Substitutions in an antibody Fv directed at a DUF305 protein

The target was a DUF305 domain-containing protein from Pseudomonadota: MSLKILALAATLALSATPLFAEDAQMDMSKPMGDHSASSHAFAEANAKMHKDMMLKYSGDTDVDFVRGMIPHHQGAIDMAKIELQYGKDPEIRKLAEAVIKAQEAEIADMQAWLKAHGK

The starting Fv had a heavy chain (HC) and a light chain (LC), each numbered sequentially as shown: VH: QVQLVQSGGGVVQPRRSLRLSCAASGFTLSDYDMHWVRQAPGKGLEWVAVITGSEELIYYADSVKGRFTVSRDNSKNTLYLQMNSLRAEDTSVYYCARRDGLESSDGDYIYVLVTWGQGTLVTVSS VL: QPVLTQPPSASGSPGQRVTISCSGSSSINSPAGVNWYQQLPGTAPKLLIYSNSNRPSGVPDRFSGSKSGTSASLAISGLQSEDEAVYYCAALDKKNIFAPVFGGGTKLTVL

Predicted complex (target, then binder):
């Protein structure tokens, strides 16, 4: 399985997540199964992303997209860091590195856009 | 046998440059995350930089960002630290270190610095 | 950046048990846990304990680690003169999982 295909799929999946996280009522900081250190880390990362994505929308579509996508991307980066801290598989570790690199760059671009527009 | 052998230290004046080398044997550098850690005389350990084995993620401590560059030459299996615009506070023993995954008693796989080079003293003085 | 606080010194007699503490804020509760390094005079650090309580191959079982809340401990039982060294705790910064943060070190003297 090509790493390029996995990277594209990860990017598309990450862009869709914010809308569904807003409806969650569960305590996302508590693991939904296993209680290992990595499972707690994933649960904590998920809870942080959920909290940070609870925005008061301004009604400006571009601003609201950027402000929502920054914490969404940070959540993906946090999960990729957990993979690099605990994961064994070289292909998934390489995918995680690619996610971090791409999404840090996108966050920087989005932050610069906000600054340039006084937001 | 996994080993890191360092070279390239010495005494250098402020604002000058120096390149440190860390030659790896018993493993392939591009398979591992490699780190630089330094220790000022009589002081504790300070993380300096990392270069990952794949995707080439490279991060630096704020204290050296813009002045130091980590790199490697895979054909020589050697890691480098290029140190430019040196300051007195850069005086330290510099260690290279390899980050390994270790299995914990709980079955988790934990990444930590395991193999260290012997250290190279860099003294920055007038 | 998180701070890990260790006592600057500790001491014990041969055969005794000594403990070295490492205090921090939430960084000690990071997913990777707390690591411990021994640095003998003039040498590179050596990993003694990783992820709170695990020993790498080749480290004697008289070295043990534990964590409770925001505090971690290294215990050395059956103290020997060659244990005289500086001991560092380390934990990862959550924002940069590649960058360990080290404690200030504890110089252990064997009397």
């Amino acid at each position: 399985m090509s790493l390029k295909i996995l990277a594209l799929a990860a990017t598309l999946a990450l862009s869709a997540t914010p809308l569904f996280a807003e409806d969650a009522q569960m305590d996302m900081s508590k693991p939904m199964g296993d209680h290992s250190a990595s499972s707690h880390a994933f649960a904590e990362a998920n809870a942080k992303m959920h909290k940070d994505m609870m925005l008061k929308y301004s009604g400006d579509t571009d601003v609201d997209f950027v402000r929502g996508m920054i914490p969404h991307h940070q959540g993906a980066i946090d999960m990729a860091k957990i993979e690099l801290q605990y994961g064994k598989d070289p292909e998934i570790r390489k995918l995680a590195e690619a996610v971090i690199k791409a999404q840090e760059a996108e966050i920087a671009d989005m932050q610069a856009w906000l600054k340039a527009h006084g937001k | 046998q996994v080993q890191l052998v360092q070279s390239g230290g010495g005494v250098v004046q402020p604002r000058r440059s120096l390149r440190l080398s860390c030659a790896a044997s018993g493993f392939t550098l591009s398979d591992y995350d490699m780190h630089w850690v330094r220790q000022a005389p009589g002081k504790g350990l300070e993380w300096v930089a990392v270069i990952t084995g794949s995707e080439e993620l490279i991060y630096y401590a704020d204290s050296v960002k813009g002045r130091f560059t980590v790199s490697r030459d895979n054909s020589k299996n050697t890691l480098y630290l290029q140190m430019n615009s040196l300051r007195a506070e850069d005086t330290s023993v510099y260690y290279c270190a390899r980050r390994d995954g270790l299995e914990s008693s709980d079955g988790d796989y934990i990444y930590v610095l395991v193999t260290w080079g012997q250290g190279t003293l860099v003294t920055v003085s007038s | 950046q998180p701070v890990l606080t260790q006592p600057p010194s500790a001491s014990g007699s041969p055969g005794q048990r000594v403990t070295i503490s490492c205090s921090g804020s939430s960084s000690i509760n990071s997913p990777a846990g707390v690591n411990w390094y021994q640095q003998l005079p003039g040498t590179a650090p050596k990993l003694l304990i990783y992820s709170n309580s695990n020993r790498p191959s080749g480290v004697p079982d008289r070295f043990s680690g534990s964590k409770s809340g925001t505090s971690a401990s290294l215990a050395i039982s059956g103290l020997q003169s060659e244990d005289e060294a500086v001991y560092y705790c380390a934990a990862l910064d959550k924002k940069n999982i590649f960058a360990p943060v080290f404690g200030g070190g504890t110089k252990l003297t064997v009397l």

Nothing was measured at the bench, and every structure and outcome described here is a computed prediction.

The first step evaluated HC T52→P, and the result was predicted to be a looser binder than the starting design. In CDR-H2, the threonine had lain against target E97 and formed a hydrogen bond with it. The proline variant could not be placed reliably on the target. Proline lacks a hydroxyl and restricts the backbone, either of which may have unsettled the loop. The threonine was kept.

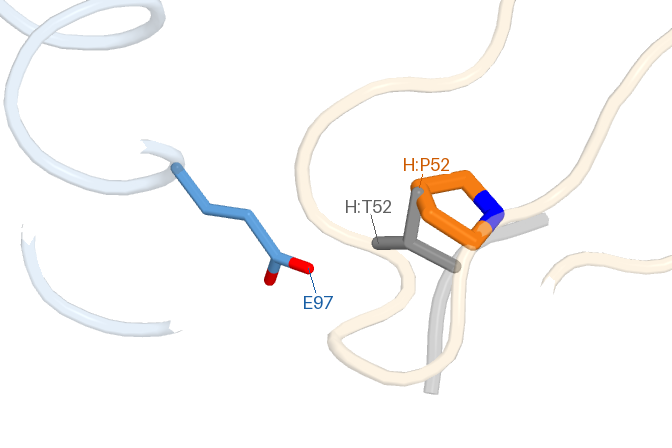
HC T52→P is shown beside target E97, with the old side chain in gray, the new one in orange and the target residue in blue. In every panel, a dashed line is a polar contact in that particular model; a bond that most other predictions lack is treated as absent in the text.

With HC D108→H + HC Y111→H, the starting design was outperformed in predicted binding. Both positions lie in CDR-H3. HC 108 only grazed the region around target S36, before and after. The tyrosine at HC 111 had rested against target Q85 and R93 and hydrogen-bonded to both, as well as to the backbone of target G87. Histidine preserved these interactions, added a hydrogen bond between its own backbone and that of target Q85, and met target Y86. Elsewhere, the HC S54 backbone gained a bond to target E97, while the LC K95 backbone lost one to target K81. The smaller ring may have let the loop settle closer, although neither substitution was tested alone. Both were carried forward.

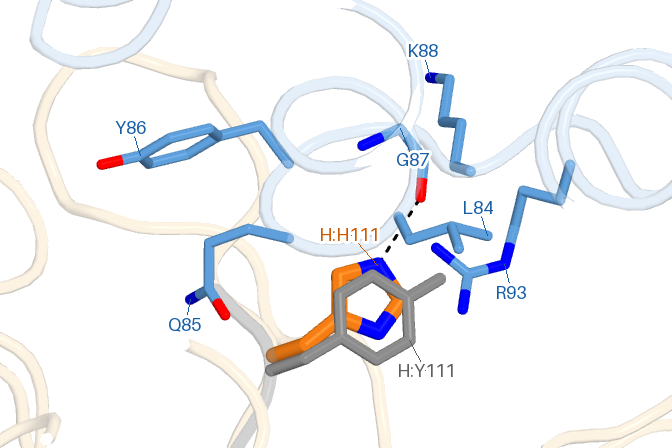
HC Y111→H is shown with target L84 through K88 and R93.

The variant HC L57→Q + LC P31→F was predicted to bind more loosely than the best design so far. The leucine, in CDR-H2, had nestled against target E97, I100 and K101, and the proline, in CDR-L1, against target A37. No dependable model of the new complex emerged. A polar amide may have been a poor partner for target I100, but the bulky phenylalanine could also have interfered. Neither was retained.

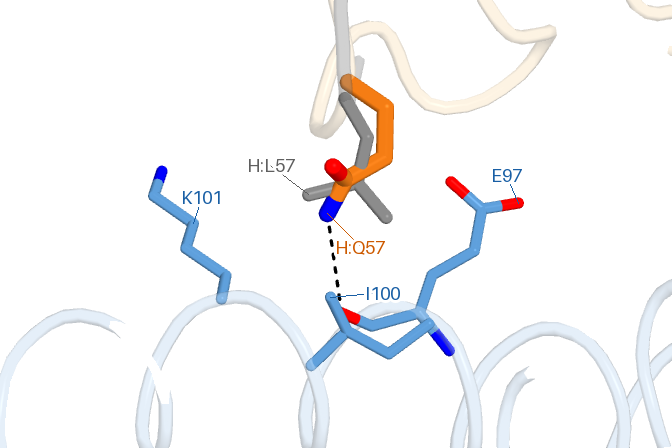
HC L57→Q is shown with target E97, I100 and K101.

The computed outcome of HC S104→T + LC I97→T was a gain in binding. HC 104, in CDR-H3, had no lasting contact with the target in either form. In CDR-L3, the isoleucine had pressed against target K81, whereas the smaller, more polar threonine only brushed target K81 and Q85. Neighboring LC F98 now lay against that lysine, so the threonine may have made room for the ring. However, HC R99 also came near the like-charged target R93, and the contacts did not settle which substitution helped. The pair became part of the best design so far.

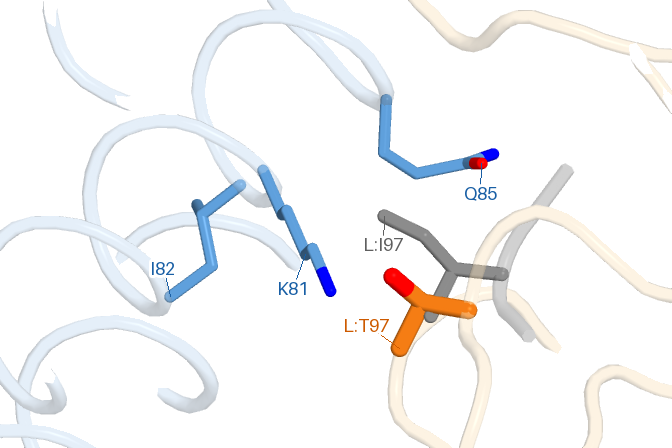
LC I97→T is shown with target K81, I82 and Q85.

Within CDR-L3, LC A99→V left the predicted affinity about the same. Neither residue engaged the target consistently. Nearby, LC N96 gained a hydrogen bond to target K81 and LC F98 reached target I100, while HC Y109 drew away from target Y86. These indirect shifts brought no evident net benefit, and the alanine stayed.

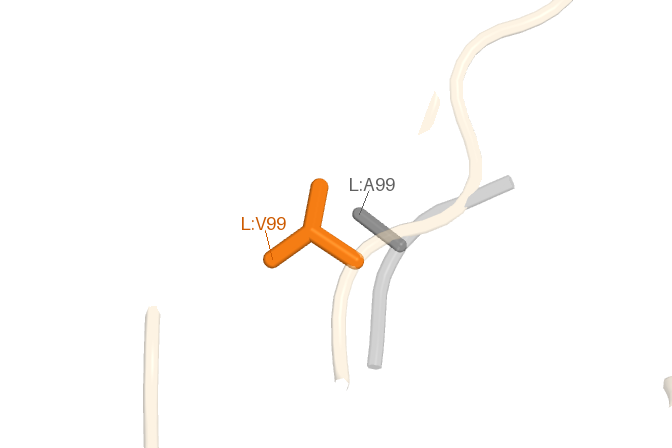
LC A99→V is shown with no target residue near enough to be drawn.

The next step evaluated HC Y59→R + LC P31→I, which gave a looser binder in the predictions than the best design so far. In CDR-H2, the tyrosine had both leaned on target E104 and hydrogen-bonded to it, and arginine replaced this with a salt bridge. At LC 31, proline had covered target A37, H40 and A41, whereas isoleucine met target A41 and E44 and bonded through its backbone to target Y86. HC D33 gained a salt bridge with target R93, but the backbones of HC S54 and E55 lost their bonds to target E97. The new charge pairs apparently did not make up for the disturbance of CDR-H2. The effect could not be assigned to either substitution, and both were dropped.

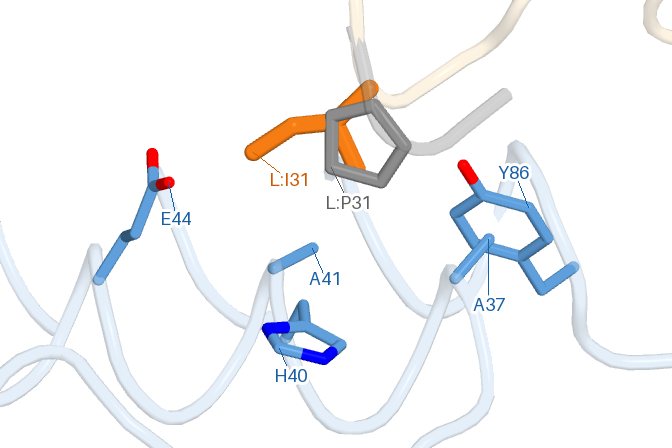
LC P31→I is shown with target A37, H40, A41, E44 and Y86.

With LC P31→L alone, the best design so far was roughly matched in predicted binding. Of the proline's target partners A37, H40 and A41, leucine kept only H40. The LC A32 backbone lost its hydrogen bond to target Y86, while HC R99 no longer sat near the positive charge of target R93. Loss and relief may have cancelled out. A larger aliphatic side chain thus seemed tolerable here, but it was not adopted.

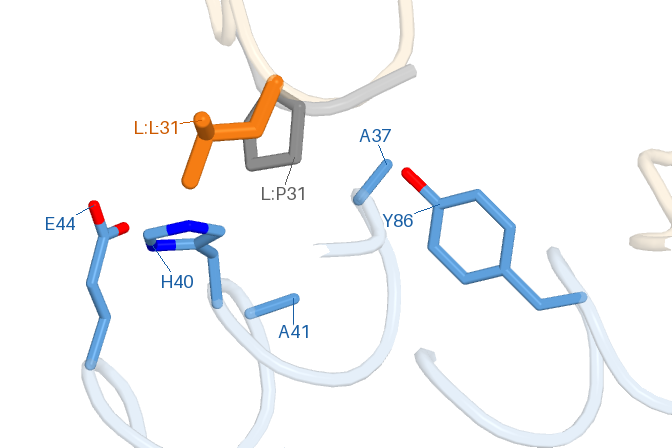
LC P31→L is shown beside target A37, H40, A41, E44 and Y86.

The variant HC L57→Y + HC Y109→I was expected to bind far more loosely than the best design so far. It removed the leucine that fitted against target E97, I100 and K101, along with the CDR-H3 tyrosine that lay across target Y86, G87 and K88. The resulting complex was too uncertain for its contacts to be read. An aromatic ring may have crowded the target helix, or the branched isoleucine may have followed the target loop poorly. Both substitutions were discarded.

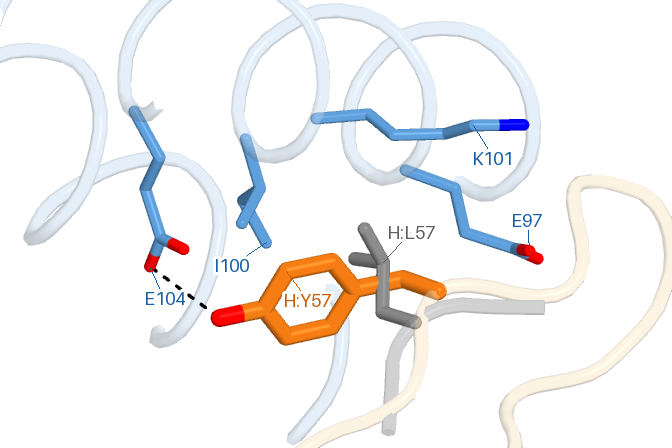
HC L57→Y is shown with target E97, I100, K101 and E104.

The modelled outcome of HC D33→Q + LC P31→G + LC P100→T was a gain in binding. The aspartate, in CDR-H1, had sat close to the likewise negative target E97. Neutral glutamine removed that pairing and made only glancing contact with target L84. Glycine at LC 31 gave up the proline's snug fit against target A37, H40 and A41, but adjacent LC A32 settled onto target Q85. LC 100, in CDR-L3, had no persistent target partner before or after. The HC G53 backbone also gained a hydrogen bond to target E97. Relief of charge repulsion was a plausible cause, though inseparable from the replacement of the prolines. All three substitutions were carried forward.

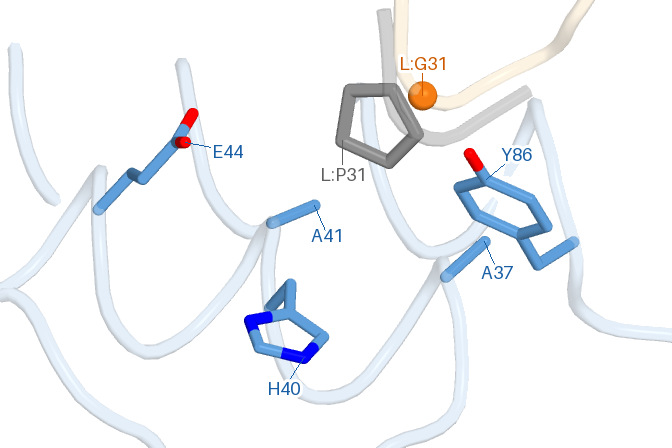
LC P31→G is shown with target A37, H40, A41, E44 and Y86.

Within CDR-H2, HC E56→G increased the predicted affinity. Both residues merely skimmed target E97, which lost a hydrogen bond from the HC S54 side chain and its contact with HC L57. The contacts therefore did not explain the gain. Removing another negative charge near target E97 may have helped, as may the backbone freedom of glycine. This variant became the best design so far.

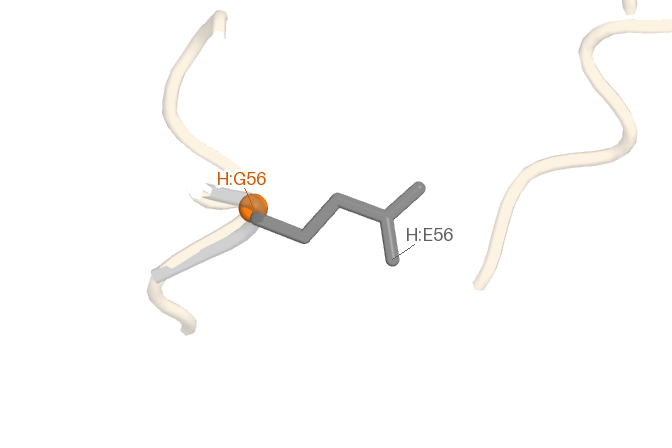
HC E56→G is shown with no target residue close enough to be drawn.

When HC T52→L + HC E55→S + HC V112→A was evaluated, the result was a looser predicted binder than the best design so far. Leucine at HC 52 touched target E97 but could not supply the threonine's hydrogen bond. The glutamate at HC 55 had lain along target E97, A98 and K101 and formed a salt bridge with the lysine. Serine added hydrogen bonds to target E97 and K101, but lost the bridge and the contact with target A98. HC 112, in CDR-H3, had no stable target contact in either form, although HC D100 and Y109 in the same loop newly engaged target R93. The losses in CDR-H2 may have outweighed these gains, and none of the substitutions was kept.

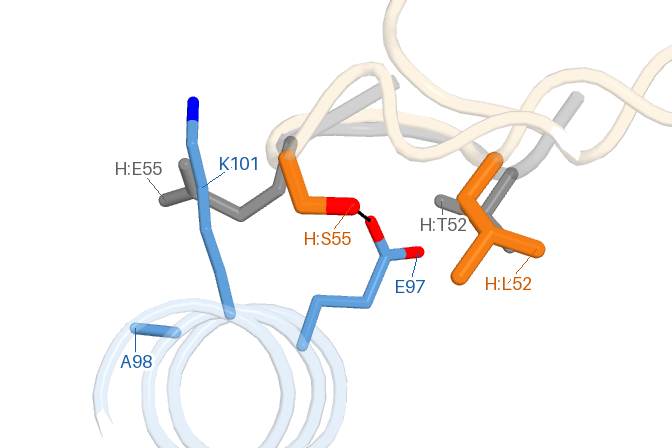
HC E55→S + HC T52→L is shown with target E97, A98 and K101.

Set against HC G53→K, the best design so far remained by far the better predicted binder. Lysine kept this CDR-H2 position's backbone hydrogen bond to target E97, and the HC S54 side chain even regained its bond to that residue, so the contacts offered no explanation. The turn may have needed a backbone shape or a tight clearance that suited glycine, which stayed.

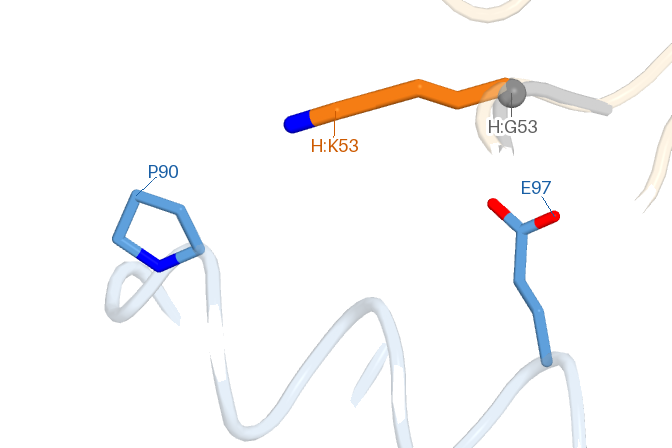
HC G53→K is shown with target P90 and E97.

The variant HC Y109→N was predicted to bind about on par with the best design so far. The tyrosine had rested on target G87 and K88. Asparagine kept the contact with the lysine and hydrogen-bonded to the backbone of target Y86. A small polar group apparently could stand in for the ring, but it offered no clear advantage and was not taken up.

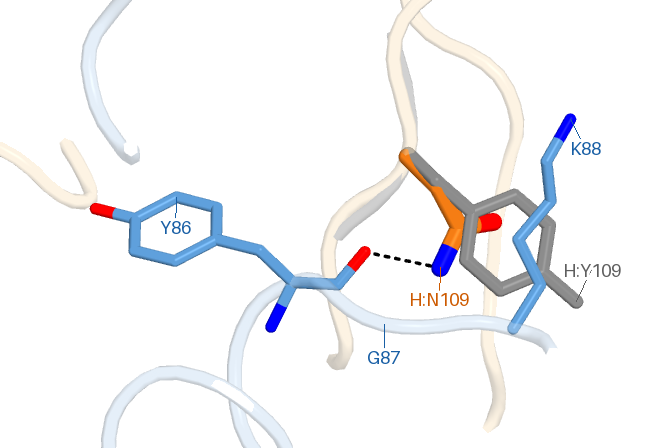
HC Y109→N is shown with target Y86, G87 and K88.

The computed outcome of HC R99→Q was no real change in binding. At the base of CDR-H3, arginine had only brushed target Q85, and glutamine was similarly marginal against target L84. HC T52 and S54 regained contacts with target E97 without evident benefit. The positive charge seemed dispensable in this setting, though the arginine was retained.

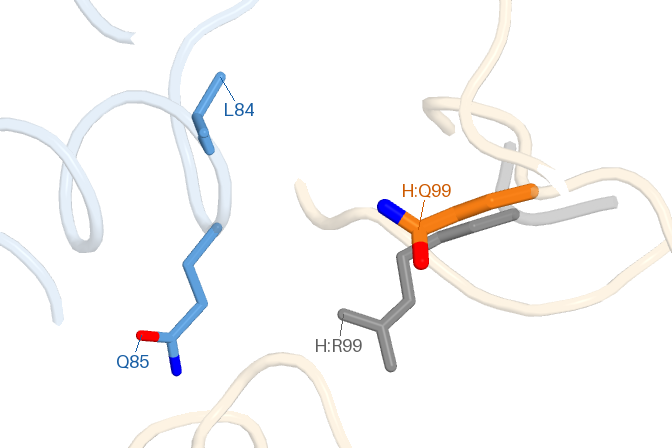
HC R99→Q is shown with target L84 and Q85.

The best design overall was the one reached with HC E56→G. It combined HC D33→Q + E56→G + S104→T + D108→H + Y111→H with LC P31→G + I97→T + P100→T, had a confidently modelled interface, and was predicted to bind far better than the starting design.

Its sequence was: VH: QVQLVQSGGGVVQPRRSLRLSCAASGFTLSDYQMHWVRQAPGKGLEWVAVITGSEGLIYYADSVKGRFTVSRDNSKNTLYLQMNSLRAEDTSVYYCARRDGLETSDGHYIHVLVTWGQGTLVTVSS VL: QPVLTQPPSASGSPGQRVTISCSGSSSINSGAGVNWYQQLPGTAPKLLIYSNSNRPSGVPDRFSGSKSGTSASLAISGLQSEDEAVYYCAALDKKNTFATVFGGGTKLTVL

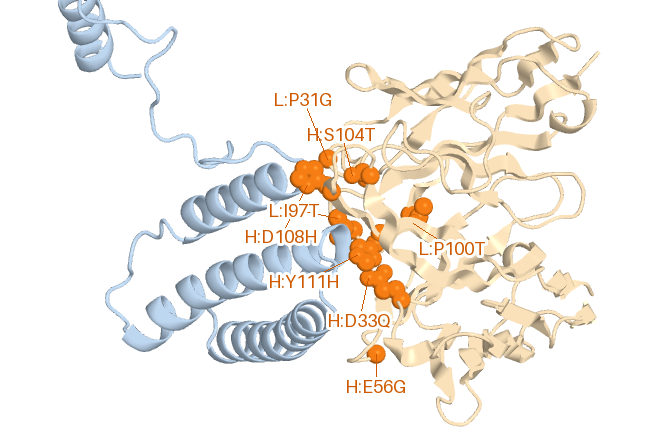
The whole final complex is shown with the target in pale blue, the binder in pale orange and the side chains that differ from the start as orange spheres.

The predictions favored a binder that held two neighboring parts of the target. Along the helix from target K94 to E104, they favored a CDR-H2 that offered hydrogen bonds to target E97 from the HC T52 hydroxyl and the backbone of HC 53 to 55, with glycine at HC 53 and 56. An acidic HC E55 paired with target K101, an aliphatic HC L57 covered target I100, and HC Y59 bonded to target E104, although these three were varied only alongside other positions.

From target K81 to R93, the favored arrangement centered on a compact, hydrogen-bonding ring at HC 111. Nonpolar side chains supported it, with HC I110 on target Y86, LC A32 and L92 on target Q85, and LC F98 on target K81 and L84, while the backbone of LC G31 and A32 bonded to target Y86. HC 109 accepted either tyrosine or asparagine. The predictions argued against proline at HC 52 and lysine at HC 53 and, less directly, against a polar or aromatic replacement for HC L57. They also favored removing the acidic side chains at HC 56 and probably HC 33, both near target E97, and did not reward new salt bridges that came with a poorer hold by CDR-H2.